# Fitting a nanobody to a NIPSNAP family protein

The surface this nanobody covers is part helix and part strand, with hydrophobic patches set among charged side chains. It belongs to a NIPSNAP family containing protein from an Acidimicrobiia bacterium. All structures and outcomes here come from computer prediction, and none has been measured in the lab.

Target sequence: MTAQLRIYDIEEGKLEEFARLVSDHVIPPRLQYGFEIVGTWTIPANNQYCWIVSYEGPLSWEEAVERYYNSPERRNIAFDPDKYITKADLRQLEPI

Starting nanobody: QVQLVETGGGLVQPGGSLRLSCAASGFTLVEYYTGWARQVPGKGLEWVSYIDYSGNTYYQDSVKGRFTISRDNAKSTVYLQMNSLKPEDTAVYYCATSPVKRIFDGDNASWGQGTQVTVSS

Structure prediction before any mutation:
Amino acid sequence: MTAQLRIYDIEEGKLEEFARLVSDHVIPPRLQYGFEIVGTWTIPANNQYCWIVSYEGPLSWEEAVERYYNSPERRNIAFDPDKYITKADLRQLEPI
Amino acid sequence: QVQLVETGGGLVQPGGSLRLSCAASGFTLVEYYTGWARQVPGKGLEWVSYIDYSGNTYYQDSVKGRFTISRDNAKSTVYLQMNSLKPEDTAVYYCATSPVKRIFDGDNASWGQGTQVTVSS
Repeated sequence: MTAQLRIYDIEEGKLEEFARLVSDHVIPPRLQYGFEIVGTWTIPANNQYCWIVSYEGPLSWEEAVERYYNSPERRNIAFDPDKYITKADLRQLEPI
Repeated sequence: QVQLVETGGGLVQPGGSLRLSCAASGFTLVEYYTGWARQVPGKGLEWVSYIDYSGNTYYQDSVKGRFTISRDNAKSTVYLQMNSLKPEDTAVYYCATSPVKRIFDGDNASWGQGTQVTVSS
């Protein structure tokens, strides 16, 4: 199992809207392309959105994310996450 | 740890070509914006080109049509093919990467050490 922690700083006043848009538009294509969502959270004191995504399919992490980002489903999502995210930190996680 | 190593710089005549390579490690290249900026002597740092996580490419007007950015995810490498080089392209070229779109503004990016490109007869 490969898992990645994703922590985003969000534009002021947009955190709840961003969380809804991710749930509605980002998570379904992730699931379609073989990823699982371990969890999603907000950190309201920091205006941050946080989630953990995992993959246990036959591809490498790199191949799986390449398939996902090049997919019509991801390319055509109904909003632009880059208009909400001001900073991001992506960390690969090791199981215990 | 994010690491970027540029290679491929050198001395070239006007009208010539060079291919820069940026070898990346410590992150998944397709999940980041990656690109090139250059430091022209006596001027500030200016962006040149970048590629987004979906593979779309972007170019500063002064290099459009002459430079081509590309990415090889299997080799974790980003390339800048520079054709029809001019003396004003002389600079130290830096590779940079960030998980956010604003690669060249502020403190969001990781940077390589740079490679010198000199265009001179």

Residues are numbered sequentially along each chain, without an antibody numbering scheme. At the start, CDR1 reaches the target's W61, E62, V65 and E66, along with Q4, R6, D82 and L90. CDR2 meets the target's Y69 and R75, while CDR3 lies across D82, K87, A88 and L90. Each variant is built on the best design so far and compared with it.

## Y33F and Y53S

With Y33F in CDR1 and Y53S in CDR2, predicted affinity is far lower. The binder's Y33 hydrogen bonds to the target's D82, and its Y53 rests against the target's Y69. Phenylalanine lacks the hydroxyl for that bond, and serine offers little surface for packing. Either loss could matter, but the variant has no reliable pose to inspect. The starting design stays.

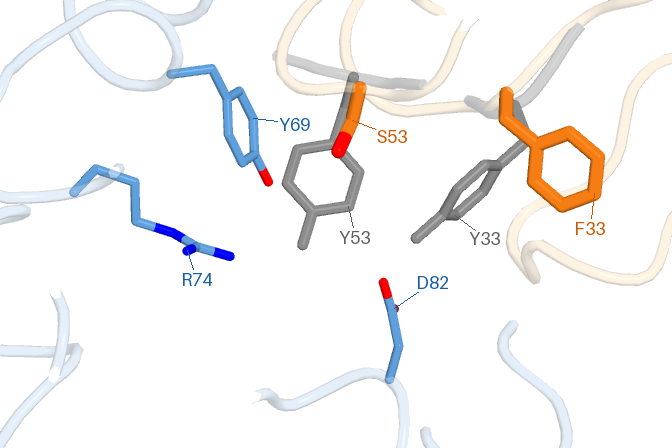
Y53S and Y33F overlaid on the earlier pose, with old side chains gray, new ones orange and the target's Y69, R74 and D82 blue. Only one of the repeated predictions is pictured each time, with dashes for its possible hydrogen bonds; the text follows the consensus of the predictions, so the two can differ.

## T28I and Y53V

The pair T28I and Y53V ranks better and becomes the best design so far. In CDR1, threonine touched only the target's E62, whereas isoleucine also reaches W61 and Q92, plausibly because a larger nonpolar side chain suits the tryptophan's surroundings. Valine keeps the contact with the target's Y69, although the binder's Y33 loses its packing on D82. The gain belongs to the two mutations together.

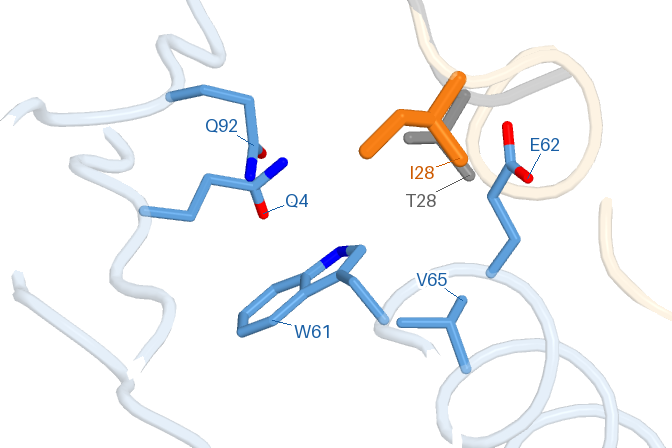
T28I among the target's W61, E62, V65 and Q92.

## K101R and N108R

Two CDR3 mutations, K101R and N108R, are predicted to destabilize the complex greatly. The binder's K101 lay against the target's D82, while N108 touched K87 and hydrogen bonded to the A88 backbone. Arginine at 108 would put a positive charge near that lysine, a possible problem, though no dependable pose emerges to confirm it.

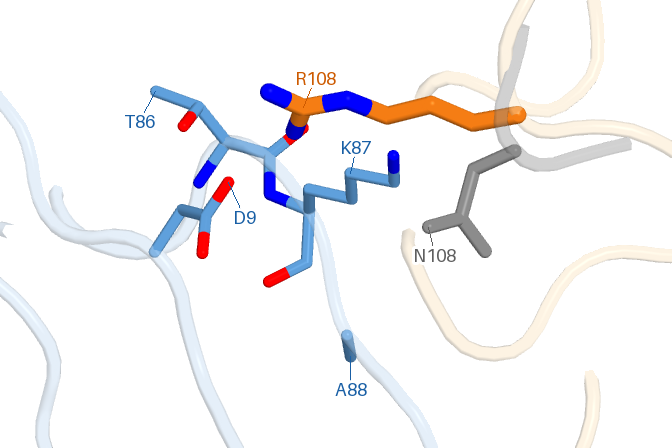
N108R overlaid on the earlier pose, near the target's T86, K87 and A88.

## S54P and N108E

A variant carrying S54P and N108E ranks far lower. In CDR2, S54 hydrogen bonded to the target's Y69 backbone and, through its own backbone, to R75. Proline removes the hydroxyl and constrains the loop. Glutamate at 108 might seem a good partner for the target's K87, but this combination yields no trustworthy placement.

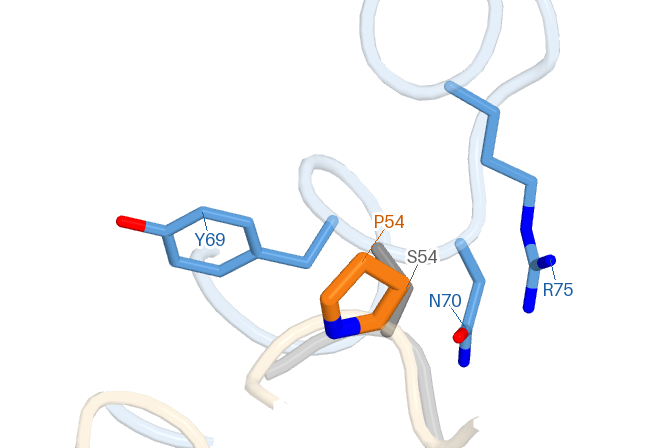
S54P overlaid on the earlier pose, beside the target's Y69, N70 and R75.

## Y33H and S54R

Combining Y33H with S54R lowers predicted affinity. The shorter histidine only grazes the target's D82, losing the tyrosine's hydrogen bond. Arginine keeps the backbone bond to the target's R75, but gives up the bond to Y69 and sits near R74, where repulsion is likely. The binder's Y32 also loses its contact with the target's L90, and N108 its bond to A88.

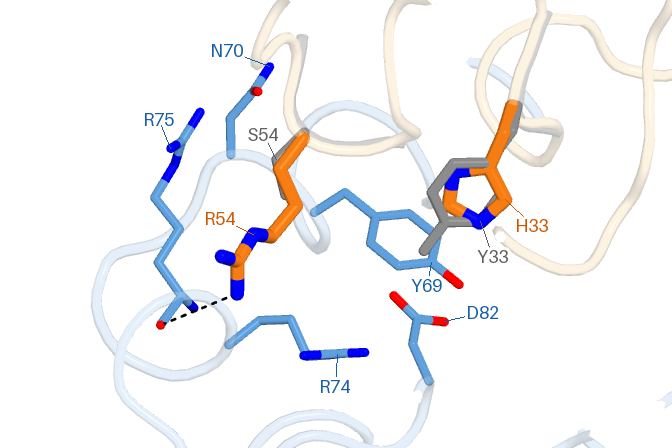
S54R and Y33H with the target's Y69, R74, R75 and D82.

## P99Y and K101S

After P99Y and K101S in CDR3, the nanobody is predicted to bind much more weakly. Locally, little looks amiss: tyrosine lies on the target's A88 and L90 as proline did, and serine adds a hydrogen bond to D82. However, the binder's Y32 again leaves L90, and N108 loses its bond to A88. The bulky ring may be displacing its neighbors.

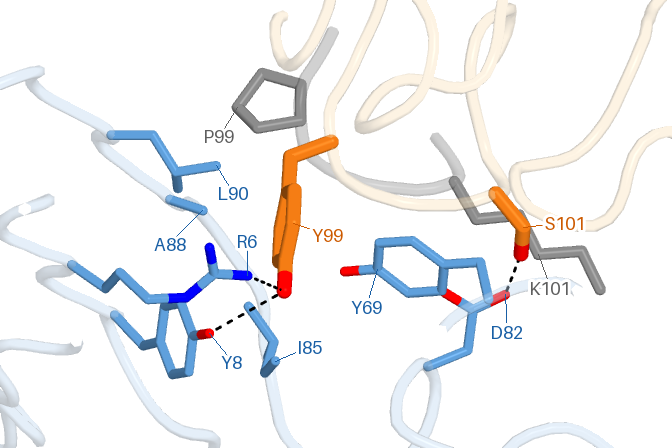
P99Y and K101S near the target's D82, I85, A88 and L90.

## V30Y and V53G

Introducing V30Y and V53G makes the design rank far worse. The binder's V30 fitted against the target's helix at V65 and E66, and V53 against Y69. Tyrosine may crowd the first site, while glycine leaves no side chain for the second. The pose is too uncertain to tell these explanations apart.

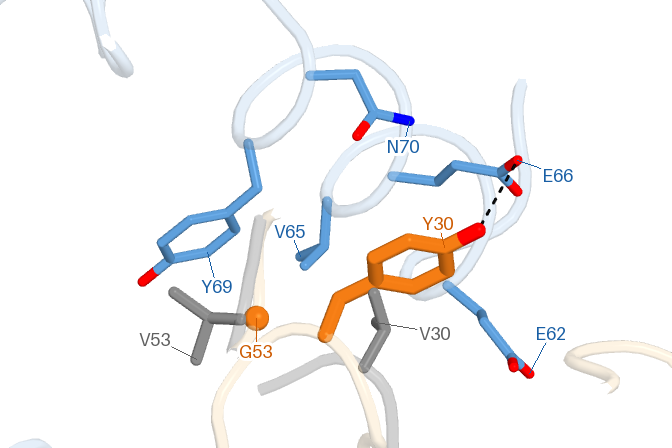
V30Y and V53G by the target's V65, E66 and Y69.

## E31T and Y32I

Predicted affinity falls sharply with E31T and Y32I in CDR1, and no clear binding pose remains. The binder's E31 formed a salt bridge with the target's R6, hydrogen bonded to Q4 and W61, and packed against V65. Threonine has neither the charge nor the reach to reproduce that network. Isoleucine also replaces the ring that touched the target's L90.

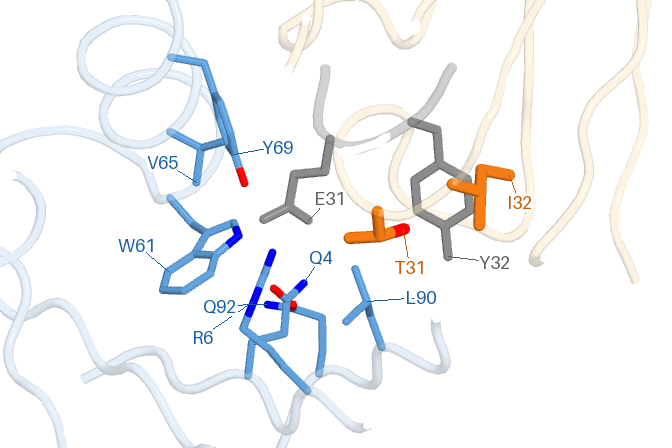
E31T and Y32I with the target's Q4, R6, W61, V65 and L90.

## N56Y and V100T

Together, N56Y in CDR2 and V100T in CDR3 are predicted to stabilize the complex, and both are carried forward. Tyrosine just brushes the target's R75, as asparagine did. Threonine, similar to valine in shape but bearing a hydroxyl, keeps the packing on the target's K87 and A88. These nearly unchanged contacts do not explain the gain.

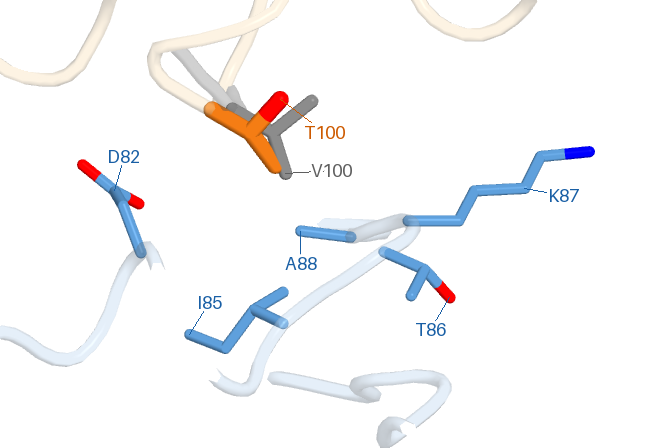
V100T alongside the target's T86, K87 and A88.

## P99A and K101P

With P99A and K101P, CDR3 has its proline two places further along, and predicted affinity is higher. Alanine still covers the target's A88 and L90. P101 gives up a salt bridge that lysine was making with the target's D80, but packs against I85 as well as D82.

The binder's T100 now hydrogen bonds to the target's A88 backbone, while N108 loses its contacts with K87 and A88. This suggests a loop that settles differently on the strand. The pair becomes the best design so far, even though the binder's D52 now sits near the like-charged D82.

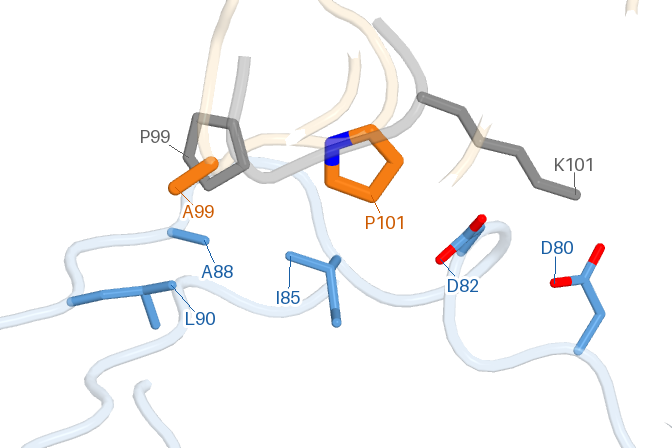
K101P and P99A against the target's D80, D82, I85, A88 and L90.

## A99P and T100V

Restoring two original residues with A99P and T100V ranks much worse. P99 still touches the target's A88 and L90, and V100 packs along I85, K87 and A88, but the hydrogen bond to the A88 backbone disappears. The binder's R102 gains a salt bridge and a hydrogen bond with the target's D82, while Y33 loses its hold there. Prolines at both 99 and 101 may restrict the loop too much.

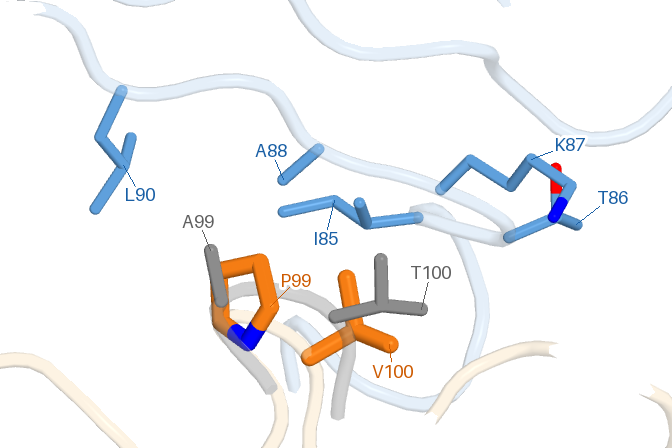
T100V and A99P along the target's I85, K87, A88 and L90.

## I28T and V53Y

Reversing an earlier pair through I28T and V53Y is predicted to weaken binding greatly. The binder's I28 was packed against the target's W61 and E62, and V53 against Y69. The original residues give no convincing pose here, although they did in the starting design, so their effect seems to depend on the other loop positions.

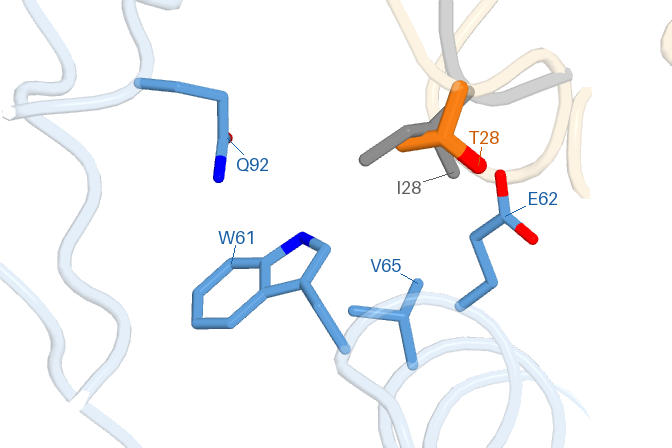
I28T near the target's W61, E62, V65 and Q92.

## I28K and Y56D

The charged substitutions I28K and Y56D rank far lower, with no dependable pose. In the best design so far, Y56 is now modelled packing on the target's R75 and hydrogen bonding to its backbone. Aspartate could in principle pair with R75, and lysine with the target's E62, but both replace side chains that pack well. Opposite charges appear to be a poor substitute here.

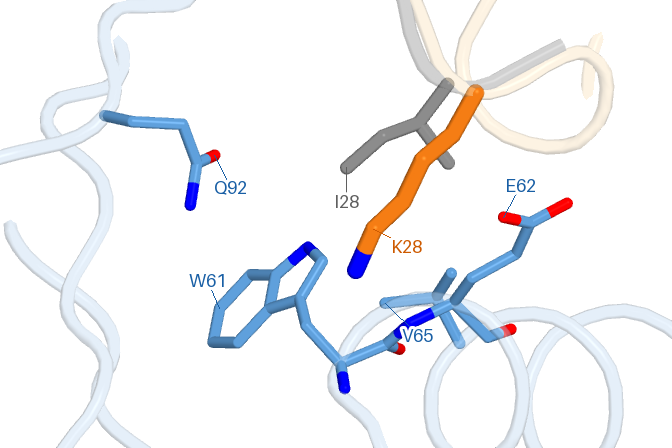
I28K overlaid on the earlier pose, by the target's W61 and E62.

## I28T and V53P

Pairing I28T with V53P gives much lower predicted affinity. Threonine hydrogen bonds to the target's E62 but no longer touches W61. Proline keeps the packing on the target's Y69, and the binder's E31 gains a contact with L90. The lost tryptophan contact is a plausible cause, as is a stiffer CDR2.

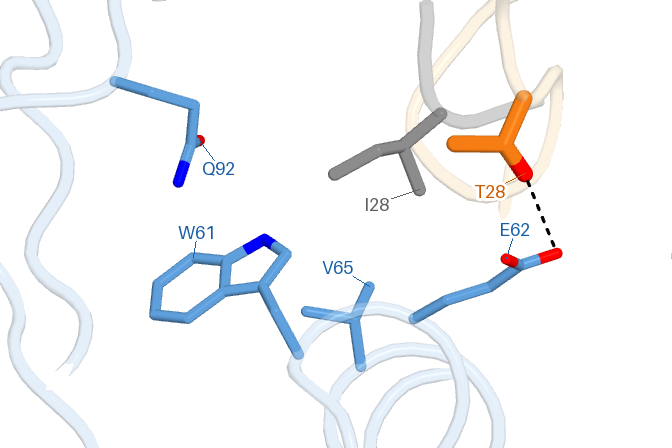
I28T with the target's W61, E62, V65 and Q92.

## D52E and Y56L

In CDR2, D52E and Y56L are predicted to destabilize the complex substantially. Neither new residue keeps a lasting contact with the target. The close approach of like charges at the target's D82 is gone, but so are Y56's contacts with R75 and Y33's with D82. A new bond from the binder's N108 to the target's T86 backbone apparently cannot compensate.

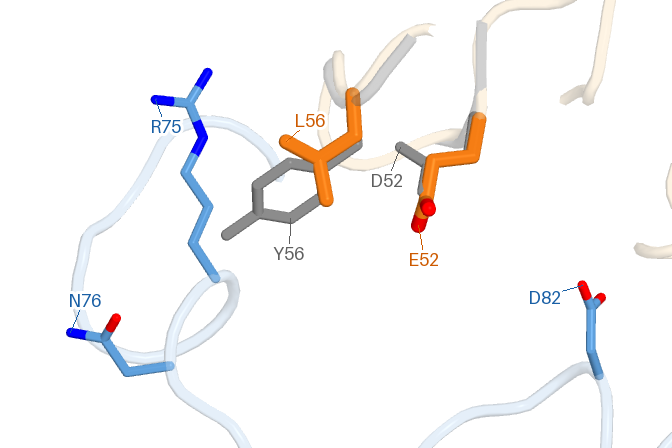
Y56L and D52E near the target's R75, N76 and D82.

## E31W and Y32I

The variant with E31W and Y32I ranks far worse and cannot be placed reliably. Tryptophan is bulky and cannot replace glutamate's salt bridge to the target's R6. As before, Y32I also alters the side chain that met the target's L90, so the two effects remain entangled.

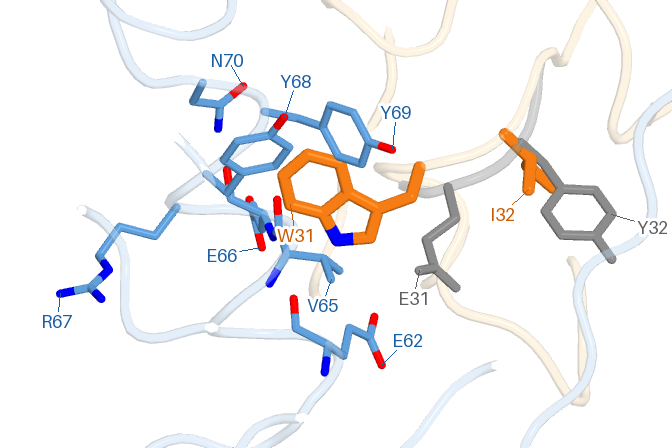
E31W and Y32I overlaid on the earlier pose, near the target's E62, V65, E66 and Y69.

## Y33T and S54A

Predicted binding is far weaker with Y33T and S54A. Alanine preserves the backbone hydrogen bond to the target's R75 and packs against it. Threonine has a hydroxyl but seems too short to reach the target's D82, and makes no stable contact. That loss is the likelier explanation, despite a new bond from the binder's N108 to the target's T86 backbone.

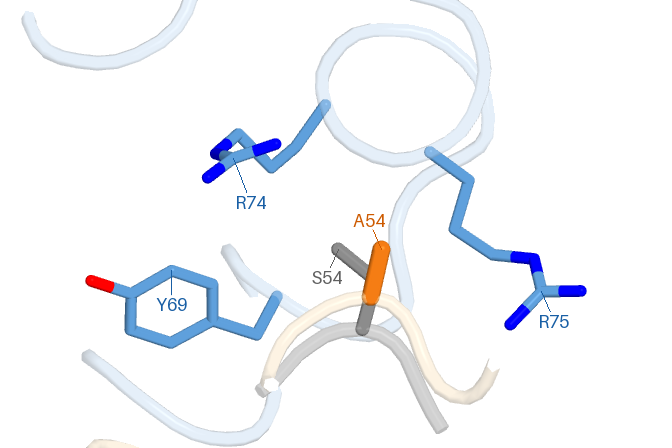
S54A beside the target's Y69, R74 and R75.

## E31L and Y56F

Making E31L and Y56F sharply lowers predicted affinity and leaves the pose unresolved. Leucine cannot form glutamate's polar bonds to the target's Q4, R6 and W61, and phenylalanine lacks the hydroxyl suited to bonding with the R75 backbone. Y32 is intact this time, which strengthens the case for E31 without isolating it.

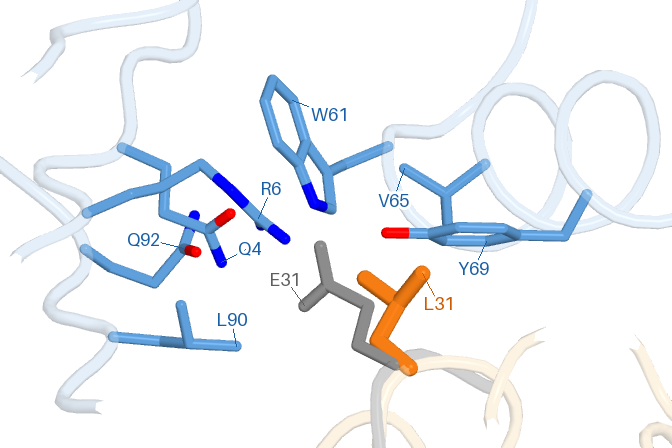
E31L overlaid on the earlier pose, among the target's Q4, R6, W61 and V65.

## The final design: T28I, Y53V, N56Y, V100T, P99A and K101P

The best design overall carries these six mutations. It ranks far higher than the start, and its interface is predicted with confidence.

Final nanobody: QVQLVETGGGLVQPGGSLRLSCAASGFILVEYYTGWARQVPGKGLEWVSYIDVSGYTYYQDSVKGRFTISRDNAKSTVYLQMNSLKPEDTAVYYCATSATPRIFDGDNASWGQGTQVTVSS

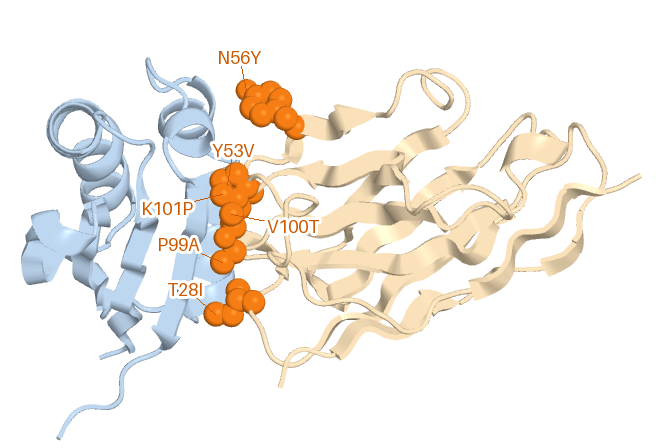
The final complex, with the target pale blue, the binder pale orange and the mutated side chains as orange spheres.

## What this target wants from a binder

Because mutations came in pairs, preferences at single positions are inferences. In CDR1, the predictions favor glutamate at 31 for the target's Q4, R6 and W61, and tyrosine at 33 for D82. Every variant replacing either ranks lower. Around them, the favored arrangement has hydrophobic I28 against the target's W61, compact V30 against V65 and E66, and Y32 against L90.

In CDR2, the predictions favor valine at 53 on the target's Y69, with small S54 and aromatic Y56 hydrogen bonding to R75. The framework's N73, never varied, bonds to the target's E66.

In CDR3, they favor small A99, polar T100 and rigid P101 across the target's D82, I85, K87, A88 and L90. The binder's R102 and D107, also untested, add salt bridges to the target's E11 and K87.

The predictions argue against bulky rings at 30 or 99, prolines at both 99 and 101, and a positive charge at 54 beside the target's R74. They also disfavor trading the packing at 28 and 56 for charges that merely look complementary.